Refining a minibinder against a putative pterin-4-alpha-carbinolamine dehydratase

The target was a putative pterin-4-alpha-carbinolamine dehydratase from Rhodospirillum rubrum. Its site combined a largely hydrophobic helical surface with the exposed edge of a neighbouring strand. All structures and binding changes described here are computational predictions rather than observations.

Target sequence: MTDRLDDPALDRQLADHPDWTITSARTALTRSFGFKDFSEAFGFMARVALEAQAQDHHPDWSNSYNRVDITLSTHDSGGLSAKDFALAKAIDRIVG

Starting binder, 85 residues: SNKNKSMTIKMFNEKGGYKIIIELKAKSGKEYEKEFDSKKGEKFEDFKEKIKKSLKDSGLEDALELYDFQMKHYTKIVEILYGNQ

Co-folded model of the target and the binder:
Amino acid sequence: MTDRLDDPALDRQLADHPDWTITSARTALTRSFGFKDFSEAFGFMARVALEAQAQDHHPDWSNSYNRVDITLSTHDSGGLSAKDFALAKAIDRIVG
Amino acid sequence: SNKNKSMTIKMFNEKGGYKIIIELKAKSGKEYEKEFDSKKGEKFEDFKEKIKKSLKDSGLEDALELYDFQMKHYTKIVEILYGNQ
């Protein structure tokens, strides 16, 4: 059901999500977020976690105090799927 | 402070569980990096104690306060993402 996007579809999605960076292998999206302190970074992560659970699609991430780095991919597809961009859109909405 | 920024927690979703990597640089300059795998059914409290023992065994008692603070909050993230384990 979750299919890897072909290159034209992937390019269209990337154009709509300019704050996200695709990896050189075109198998993952990345974005880094900086906040005032850990309290704000944690709040952001909690909201992202709730959205990820609602969409049944989970990120890989890294947190160091006020910084959060997020990587999105769809392992079952071998790369990126529509689910990655749906979650990216929700994350963009959360951060504003 | 800059010392609080030396602890990095990485989480990776994996088949049948998840992985956490803890990276830490103590005030002494001592560095710590270890990977911990958790499986479905493992209680996160037991998992946190396993990591805490590793910090103690590595001579990083001065990082325990920071570790406890960070992981107190991560319990909620784990419950949301992986269910109550």

The binder's first strand paired with the target's, with backbone hydrogen bonds from binder Ile9 and Met11 to target Asn63 and Trp61, respectively. Its second helix covered the target surface running from Phe38 to Gln53. Each variant was built on, and compared with, the best design so far, called the reference.

With T8N, Q70N, I80Y and L81N in place, the target was predicted to be engaged far worse than by the starting design. No reliable complex emerged. Binder Leu81 had rested on target Ala49, His58 and Trp61, and Ile80 on target Ala49, Leu50 and Gln53. A polar asparagine and a bulky tyrosine may have suited these surfaces poorly, although no swap was isolated.

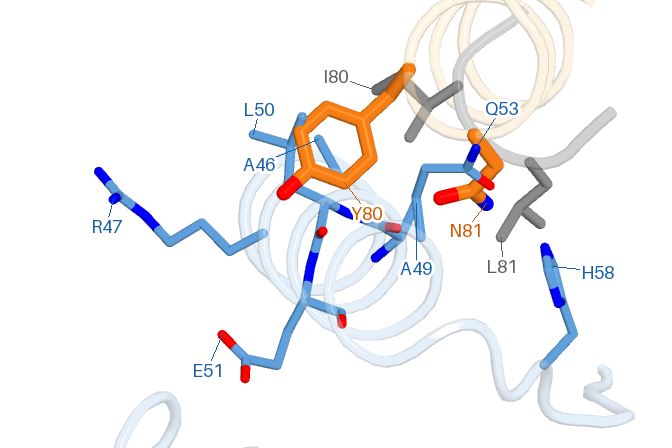
L81N and I80Y laid onto the earlier pose near target Ala49, Leu50, Gln53 and His58, with old side chains gray, new ones orange and target residues blue. Throughout, dashed lines are the polar contacts of just the one model drawn; some don't hold up in repeat predictions, and the text doesn't count them.

In the H73A and Y74K variant, the predicted hold on the target was stronger. Binder Ala73 still touched target Phe38 and Phe42, while Lys74 gave up Phe38 but kept the contact with target Met45 and the hydrogen bond to Asn63. Binder Lys76 reached target Phe42 and Ile80 reached Ala46, though binder Thr8 lost its hydrogen bond to target Ser64. Less bulk may have let the helix settle closer. This pair became the reference.

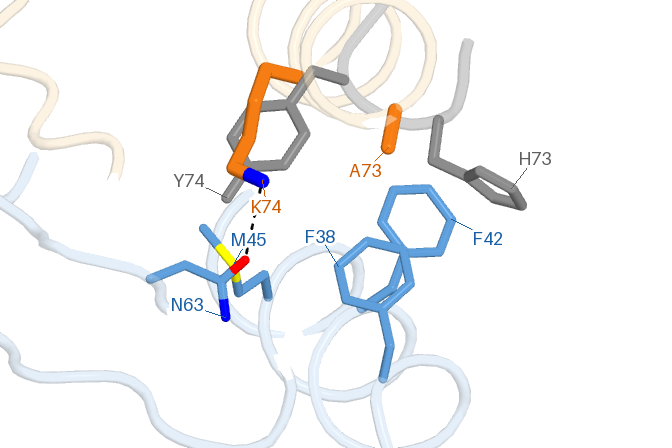
Y74K and H73A beside target Phe38, Phe42, Met45 and Asn63.

Introduced into this binder, F12K was a neutral change for predicted binding and was not kept. Lysine lay against target Asp60 as phenylalanine had. The aromatic ring seemed dispensable, yet an opposite charge beside the aspartate brought no evident reward.

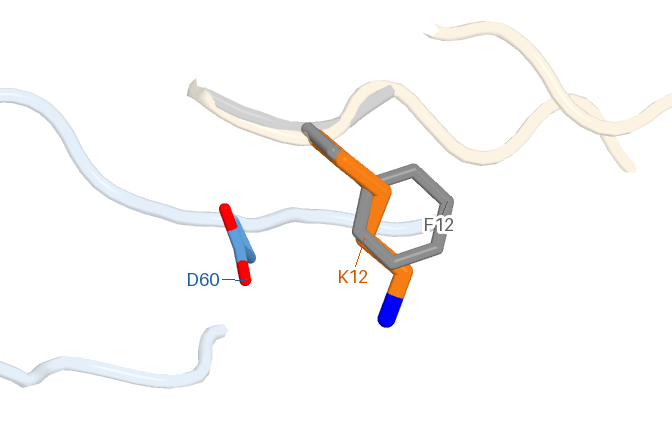
F12K beside target Asp60.

Together, N4D, F12P, Q70R and K76I rendered the binder far less sticky toward the target in the prediction. The original residues had touched target Tyr65, Asp60, Phe38 and Phe42, respectively, but the variant could not be placed with confidence. Proline lacks a backbone amide hydrogen and fits strands poorly, making it a plausible but unproven culprit.

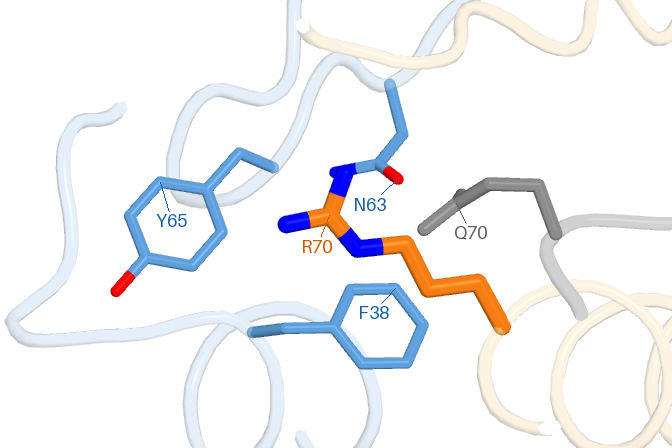
Q70R near target Phe38, Asn63 and Tyr65.

The predicted effect of K5F, M7E, F12L and I80K on binding was a large reduction. With the binding mode uncertain, the new contacts could not be read. Binder Ile80 had covered target Ala46, Ala49 and Leu50, and a lysine on this nonpolar patch may have been costly, though the strand and loop swaps could also have contributed.

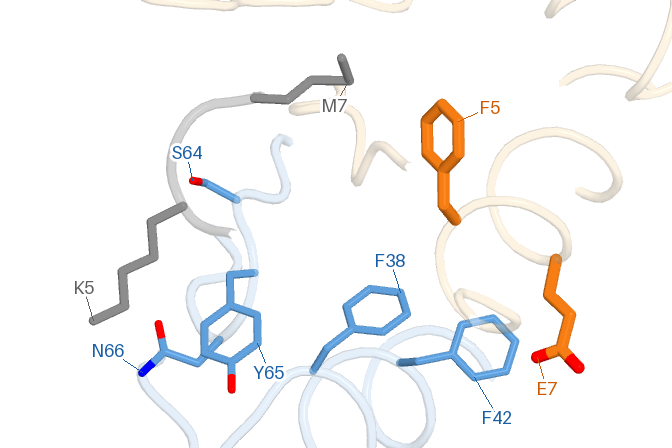
K5F and M7E laid onto the earlier pose near target Phe38, Ser64, Tyr65 and Asn66.

With Q70E alone, the modelled engagement of the target was far worse. Binder Gln70 had leaned on target Phe38, and the variant had no dependable pose. Glutamate is nearly the same shape as glutamine, so its charge was probably the difficulty in this background.

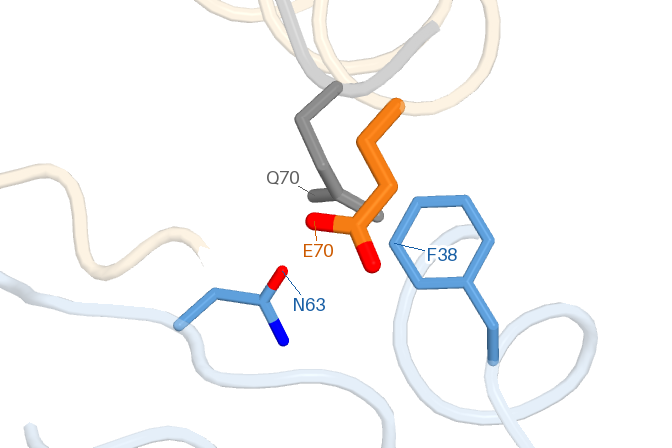
Q70E near target Phe38 and Asn63.

In the variant combining G16D and Q70E, the computed hold was far weaker. Binder position 16 stayed clear of the target, and Glu70 still met target Phe38. Binder Thr8 regained its hydrogen bond to target Ser64 and Lys74 touched Phe38, but the contacts of binder Lys76 with target Phe42 and Ile80 with Ala46 disappeared. The helix may have shifted unfavorably.

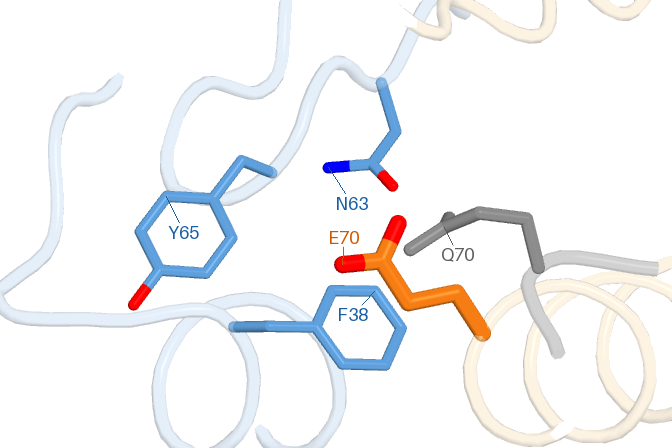
Q70E near target Phe38, Asn63 and Tyr65.

The swap K5M was an improvement for predicted binding. Binder Lys5, in a loop, had touched target Tyr65, whereas methionine made no lasting contact. Instead, binder Ser1 met Tyr65, and Thr8 recovered its hydrogen bond to target Ser64. The benefit appeared indirect, perhaps a rearrangement of the binder's amino terminus. Met5 joined Ala73 and Lys74 in the reference.

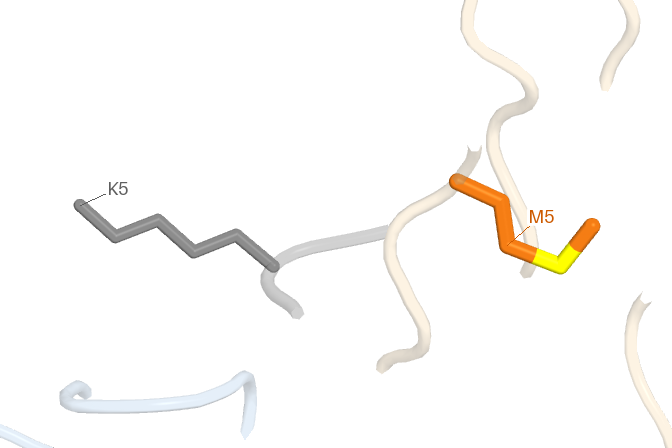
K5M, with the old binder laid onto the new pose and no target residue close enough to be drawn.

The pair F12V and I77E left the binder far less sticky in the model, with no trustworthy placement on the target. Binder Ile77 had sat amid target Phe42, Met45, Ala46 and Trp61. Burying a carboxylate there would mean stripping away its water without supplying a charged partner, a likely cause, although the valine was not tested separately.

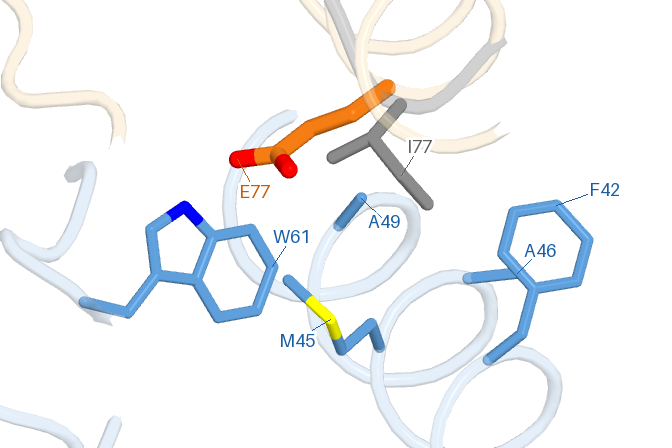
I77E laid onto the earlier pose among target Phe42, Met45, Ala46, Ala49 and Trp61.

The effect of Q70E, now judged against the Met5 reference, was a large reduction in predicted binding. Where glutamine had rested on target Phe38, glutamate only grazed Phe38 and Asn63. Binder Ile80 gained contact and a backbone hydrogen bond with target Gln53, but these evidently did not compensate.

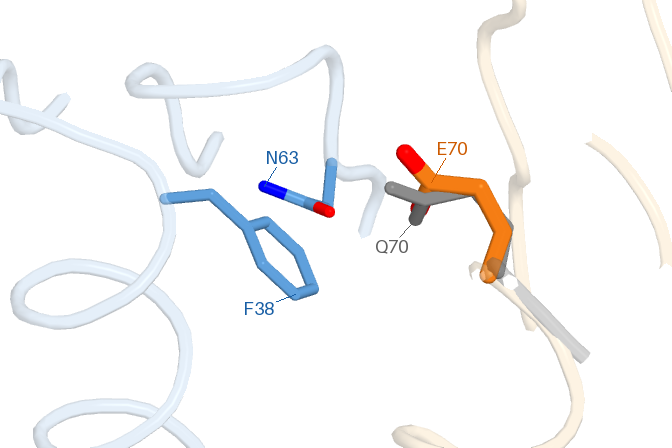
Q70E beside target Phe38 and Asn63.

With F12Y in place, the target was predicted to be engaged worse than by the reference. Tyrosine lay against target Asp60 just as phenylalanine had, so the contacts did not explain the cost of the added hydroxyl.

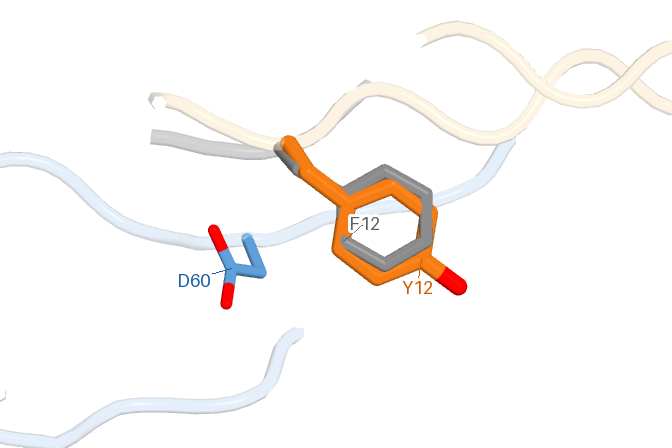
F12Y beside target Asp60.

In the L81F variant, the expected hold on the target was far weaker. Binder Leu81 had fitted among target Ala49, His58 and Trp61, with a backbone hydrogen bond to His58. Phenylalanine kept touching His58 and Trp61 and reached Pro59, but lost Ala49 and the hydrogen bond; binder Ser1 also left target Tyr65. The rigid ring was probably too large to sit where leucine had.

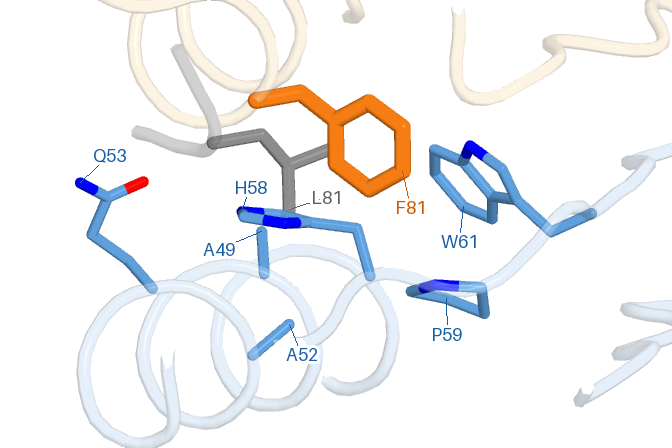
L81F among target Ala49, His58, Pro59 and Trp61.

Introduced together, M11E and F69A were a major setback for predicted binding, and no convincing complex formed. Binder Met11 had lain on target Trp61 while pairing with its backbone, and binder Phe69 had met target Phe38. Each swap removed a hydrophobic partner from an aromatic residue, so either could have been responsible.

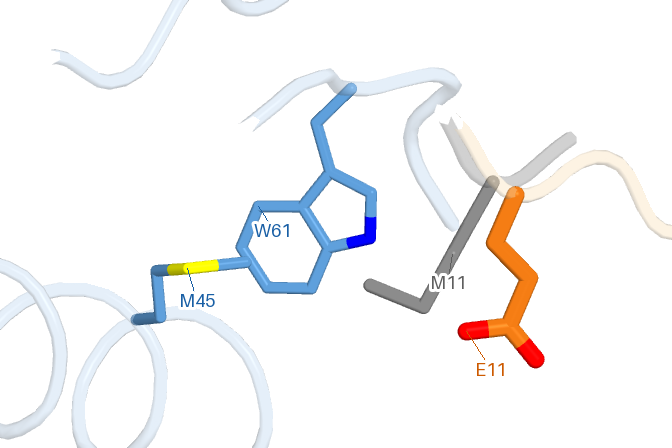
M11E laid onto the earlier pose near target Met45 and Trp61.

The swaps F12M and A73T made the binder less sticky in the prediction. Methionine still touched target Asp60, and threonine target Phe38 and Phe42. However, the binder lost the Ser1 contact with target Tyr65 and the hydrogen bonds from Thr8 to target Ser64 and from Leu81 to target His58. Threonine's branched side chain may have nudged the helix, but its role was not isolated.

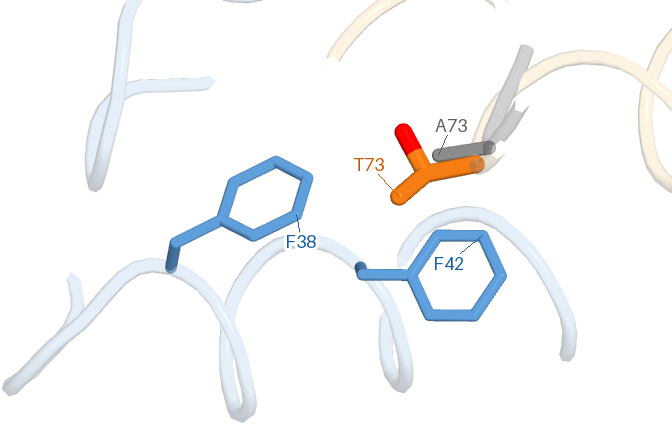
A73T against target Phe38 and Phe42.

The combined effect of F12K, A63L, Q70E and K74Y on predicted binding was an improvement. The restored binder Tyr74 traded target Met45 for Phe38 and kept the hydrogen bond to target Asn63. Binder Glu70 rested on target Phe38, Lys12 only brushed target Asp60, and binder Leu63 made no persistent contact. Binder Asn13 gained hydrogen bonds to target Asp60 and the backbone of Pro59.

No swap could take sole credit, but Glu70, harmful earlier alongside Lys74, was now accommodated. Its effect apparently depended on the rest of the binder, perhaps on Tyr74 a helical turn away. All four swaps entered the reference.

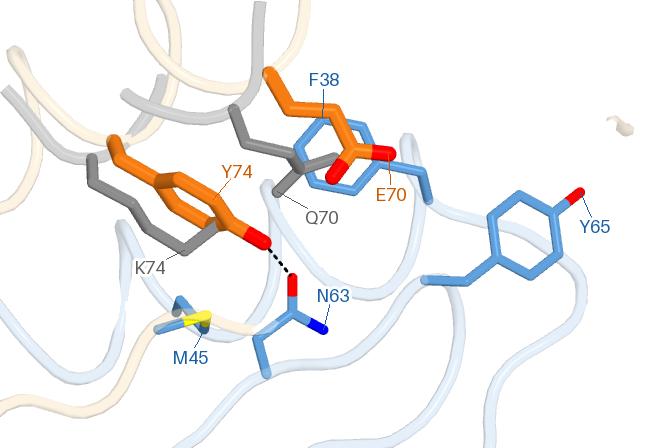
K74Y and Q70E near target Phe38, Met45, Asn63 and Tyr65.

With T8F, E14P, F69Y and I80Q in place, predicted engagement was far worse, and the pose was unresolved. Phenylalanine could not supply binder Thr8's side-chain hydrogen bonding beside target Ser64, proline may have distorted the strand, and glutamine brought polarity to the position facing target Ala49 and Leu50. These costs could not be separated from that of a hydroxyl added near target Phe38.

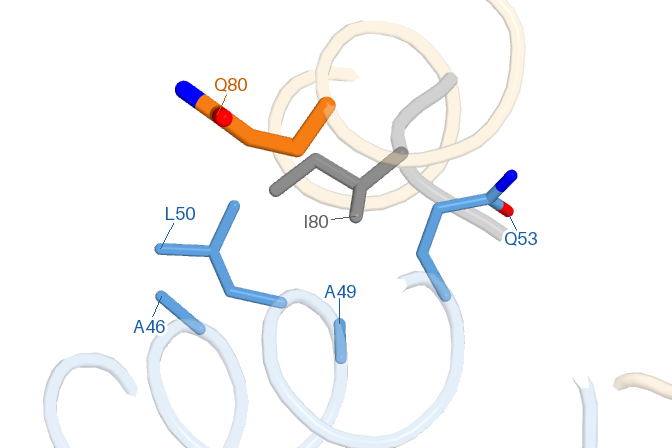
I80Q near target Ala46, Ala49, Leu50 and Gln53.

In the K76I variant, the computed hold was essentially unchanged. Isoleucine settled against target Phe42, which lysine had scarcely reached. The extra hydrophobic contact, probably at the rim of the interface, brought no evident gain, and Lys76 was retained.

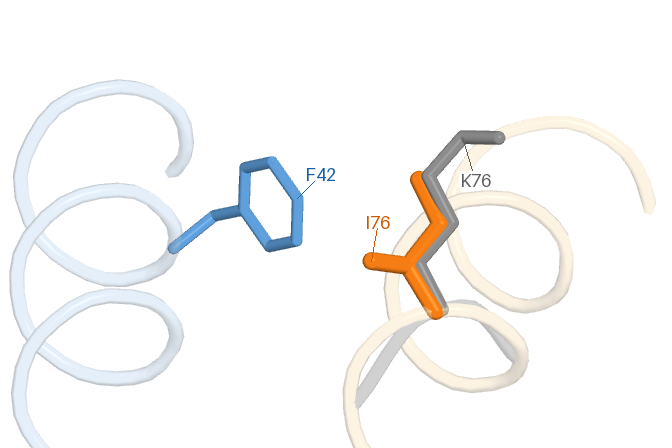
K76I beside target Phe42.

The combination of M7R, K10R, Y74E and Y82K was a severe setback for predicted binding, leaving no credible pose. Binder Met7 and Tyr82 had only skimmed the target, and Lys10 had lain on target Ser62. Binder Tyr74 had covered target Phe38 and hydrogen-bonded to Asn63, so a short, charged replacement there was a reasonable suspect among the four.

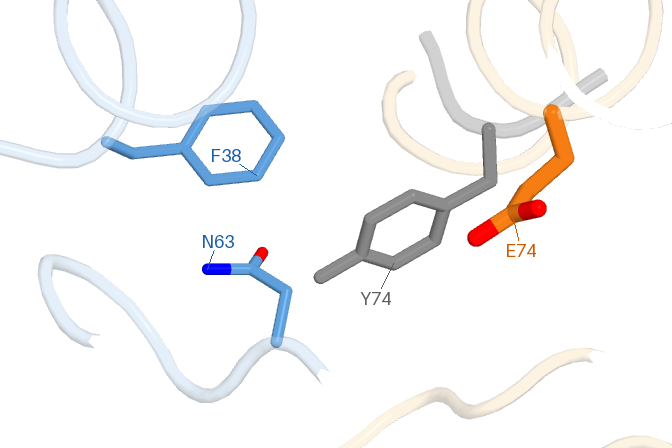
Y74E laid onto the earlier pose near target Phe38 and Asn63.

The pair A73Y and Y74Q rendered the binder far less sticky in the model. Binder Tyr73 still touched target Phe38 and Phe42, and binder Lys12 moved onto target Asp60. Binder Gln74 kept the hydrogen bond to target Asn63 but lost the packing against it and Phe38. Crowding at 73, lost packing at 74, or both could explain the decline.

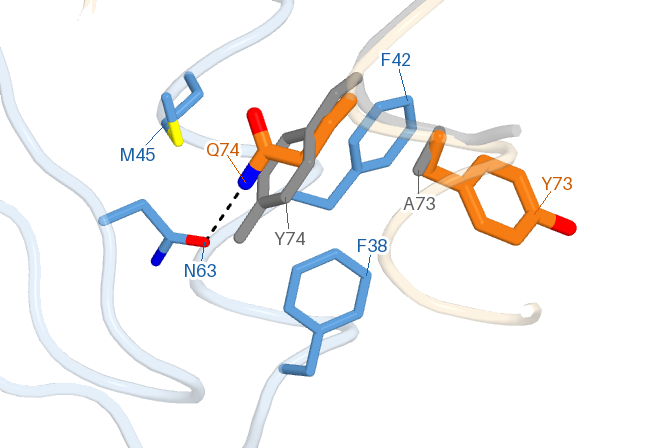
Y74Q and A73Y near target Phe38, Phe42, Met45 and Asn63.

The best design therefore carried K5M, F12K, A63L, Q70E and H73A, with position 74 back at tyrosine. It had a confidently modelled interface and was predicted to bind far better than the start.

Final binder: SNKNMSMTIKMKNEKGGYKIIIELKAKSGKEYEKEFDSKKGEKFEDFKEKIKKSLKDSGLEDLLELYDFEMKAYTKIVEILYGNQ

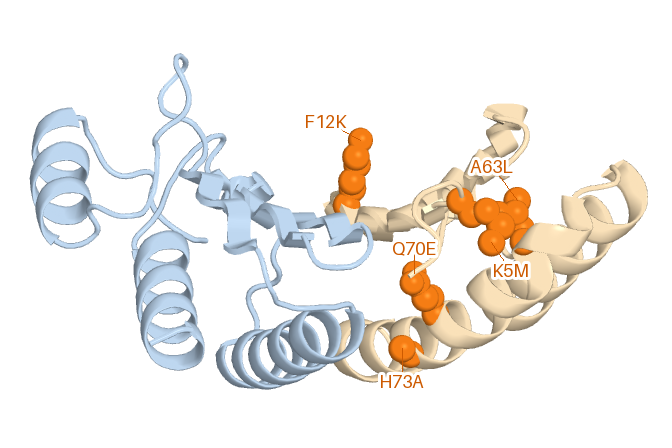
The whole final complex, with the target pale blue, the binder pale orange and side chains that differ from the start as orange spheres.

For this target, the predictions favored a paired strand beside a closely fitted hydrophobic helix. On the binder's strand, Ile9 and Met11 paired with target Asn63 and Trp61, while small polar side chains at 8 and 13 hydrogen-bonded to target Ser64 and the stretch from His58 to Asp60. Binder position 12 accepted phenylalanine or lysine more readily than tyrosine.

On the binder's helix, the favored designs kept aliphatic residues at 77, 80 and 81 over target Phe42, Met45, Ala46, Ala49, Leu50 and Trp61. They placed Phe69 and a small Ala73 against target Phe38, with tyrosine or lysine at 74 providing both packing and a hydrogen bond to target Asn63. The predictions argued against phenylalanine at 81 and against glutamate at 70 without its accompanying swaps. Less directly, since these changes came in combinations, they discouraged proline in the strand, bulk at 73, and polar or charged groups at 11, 77, 80 and 81.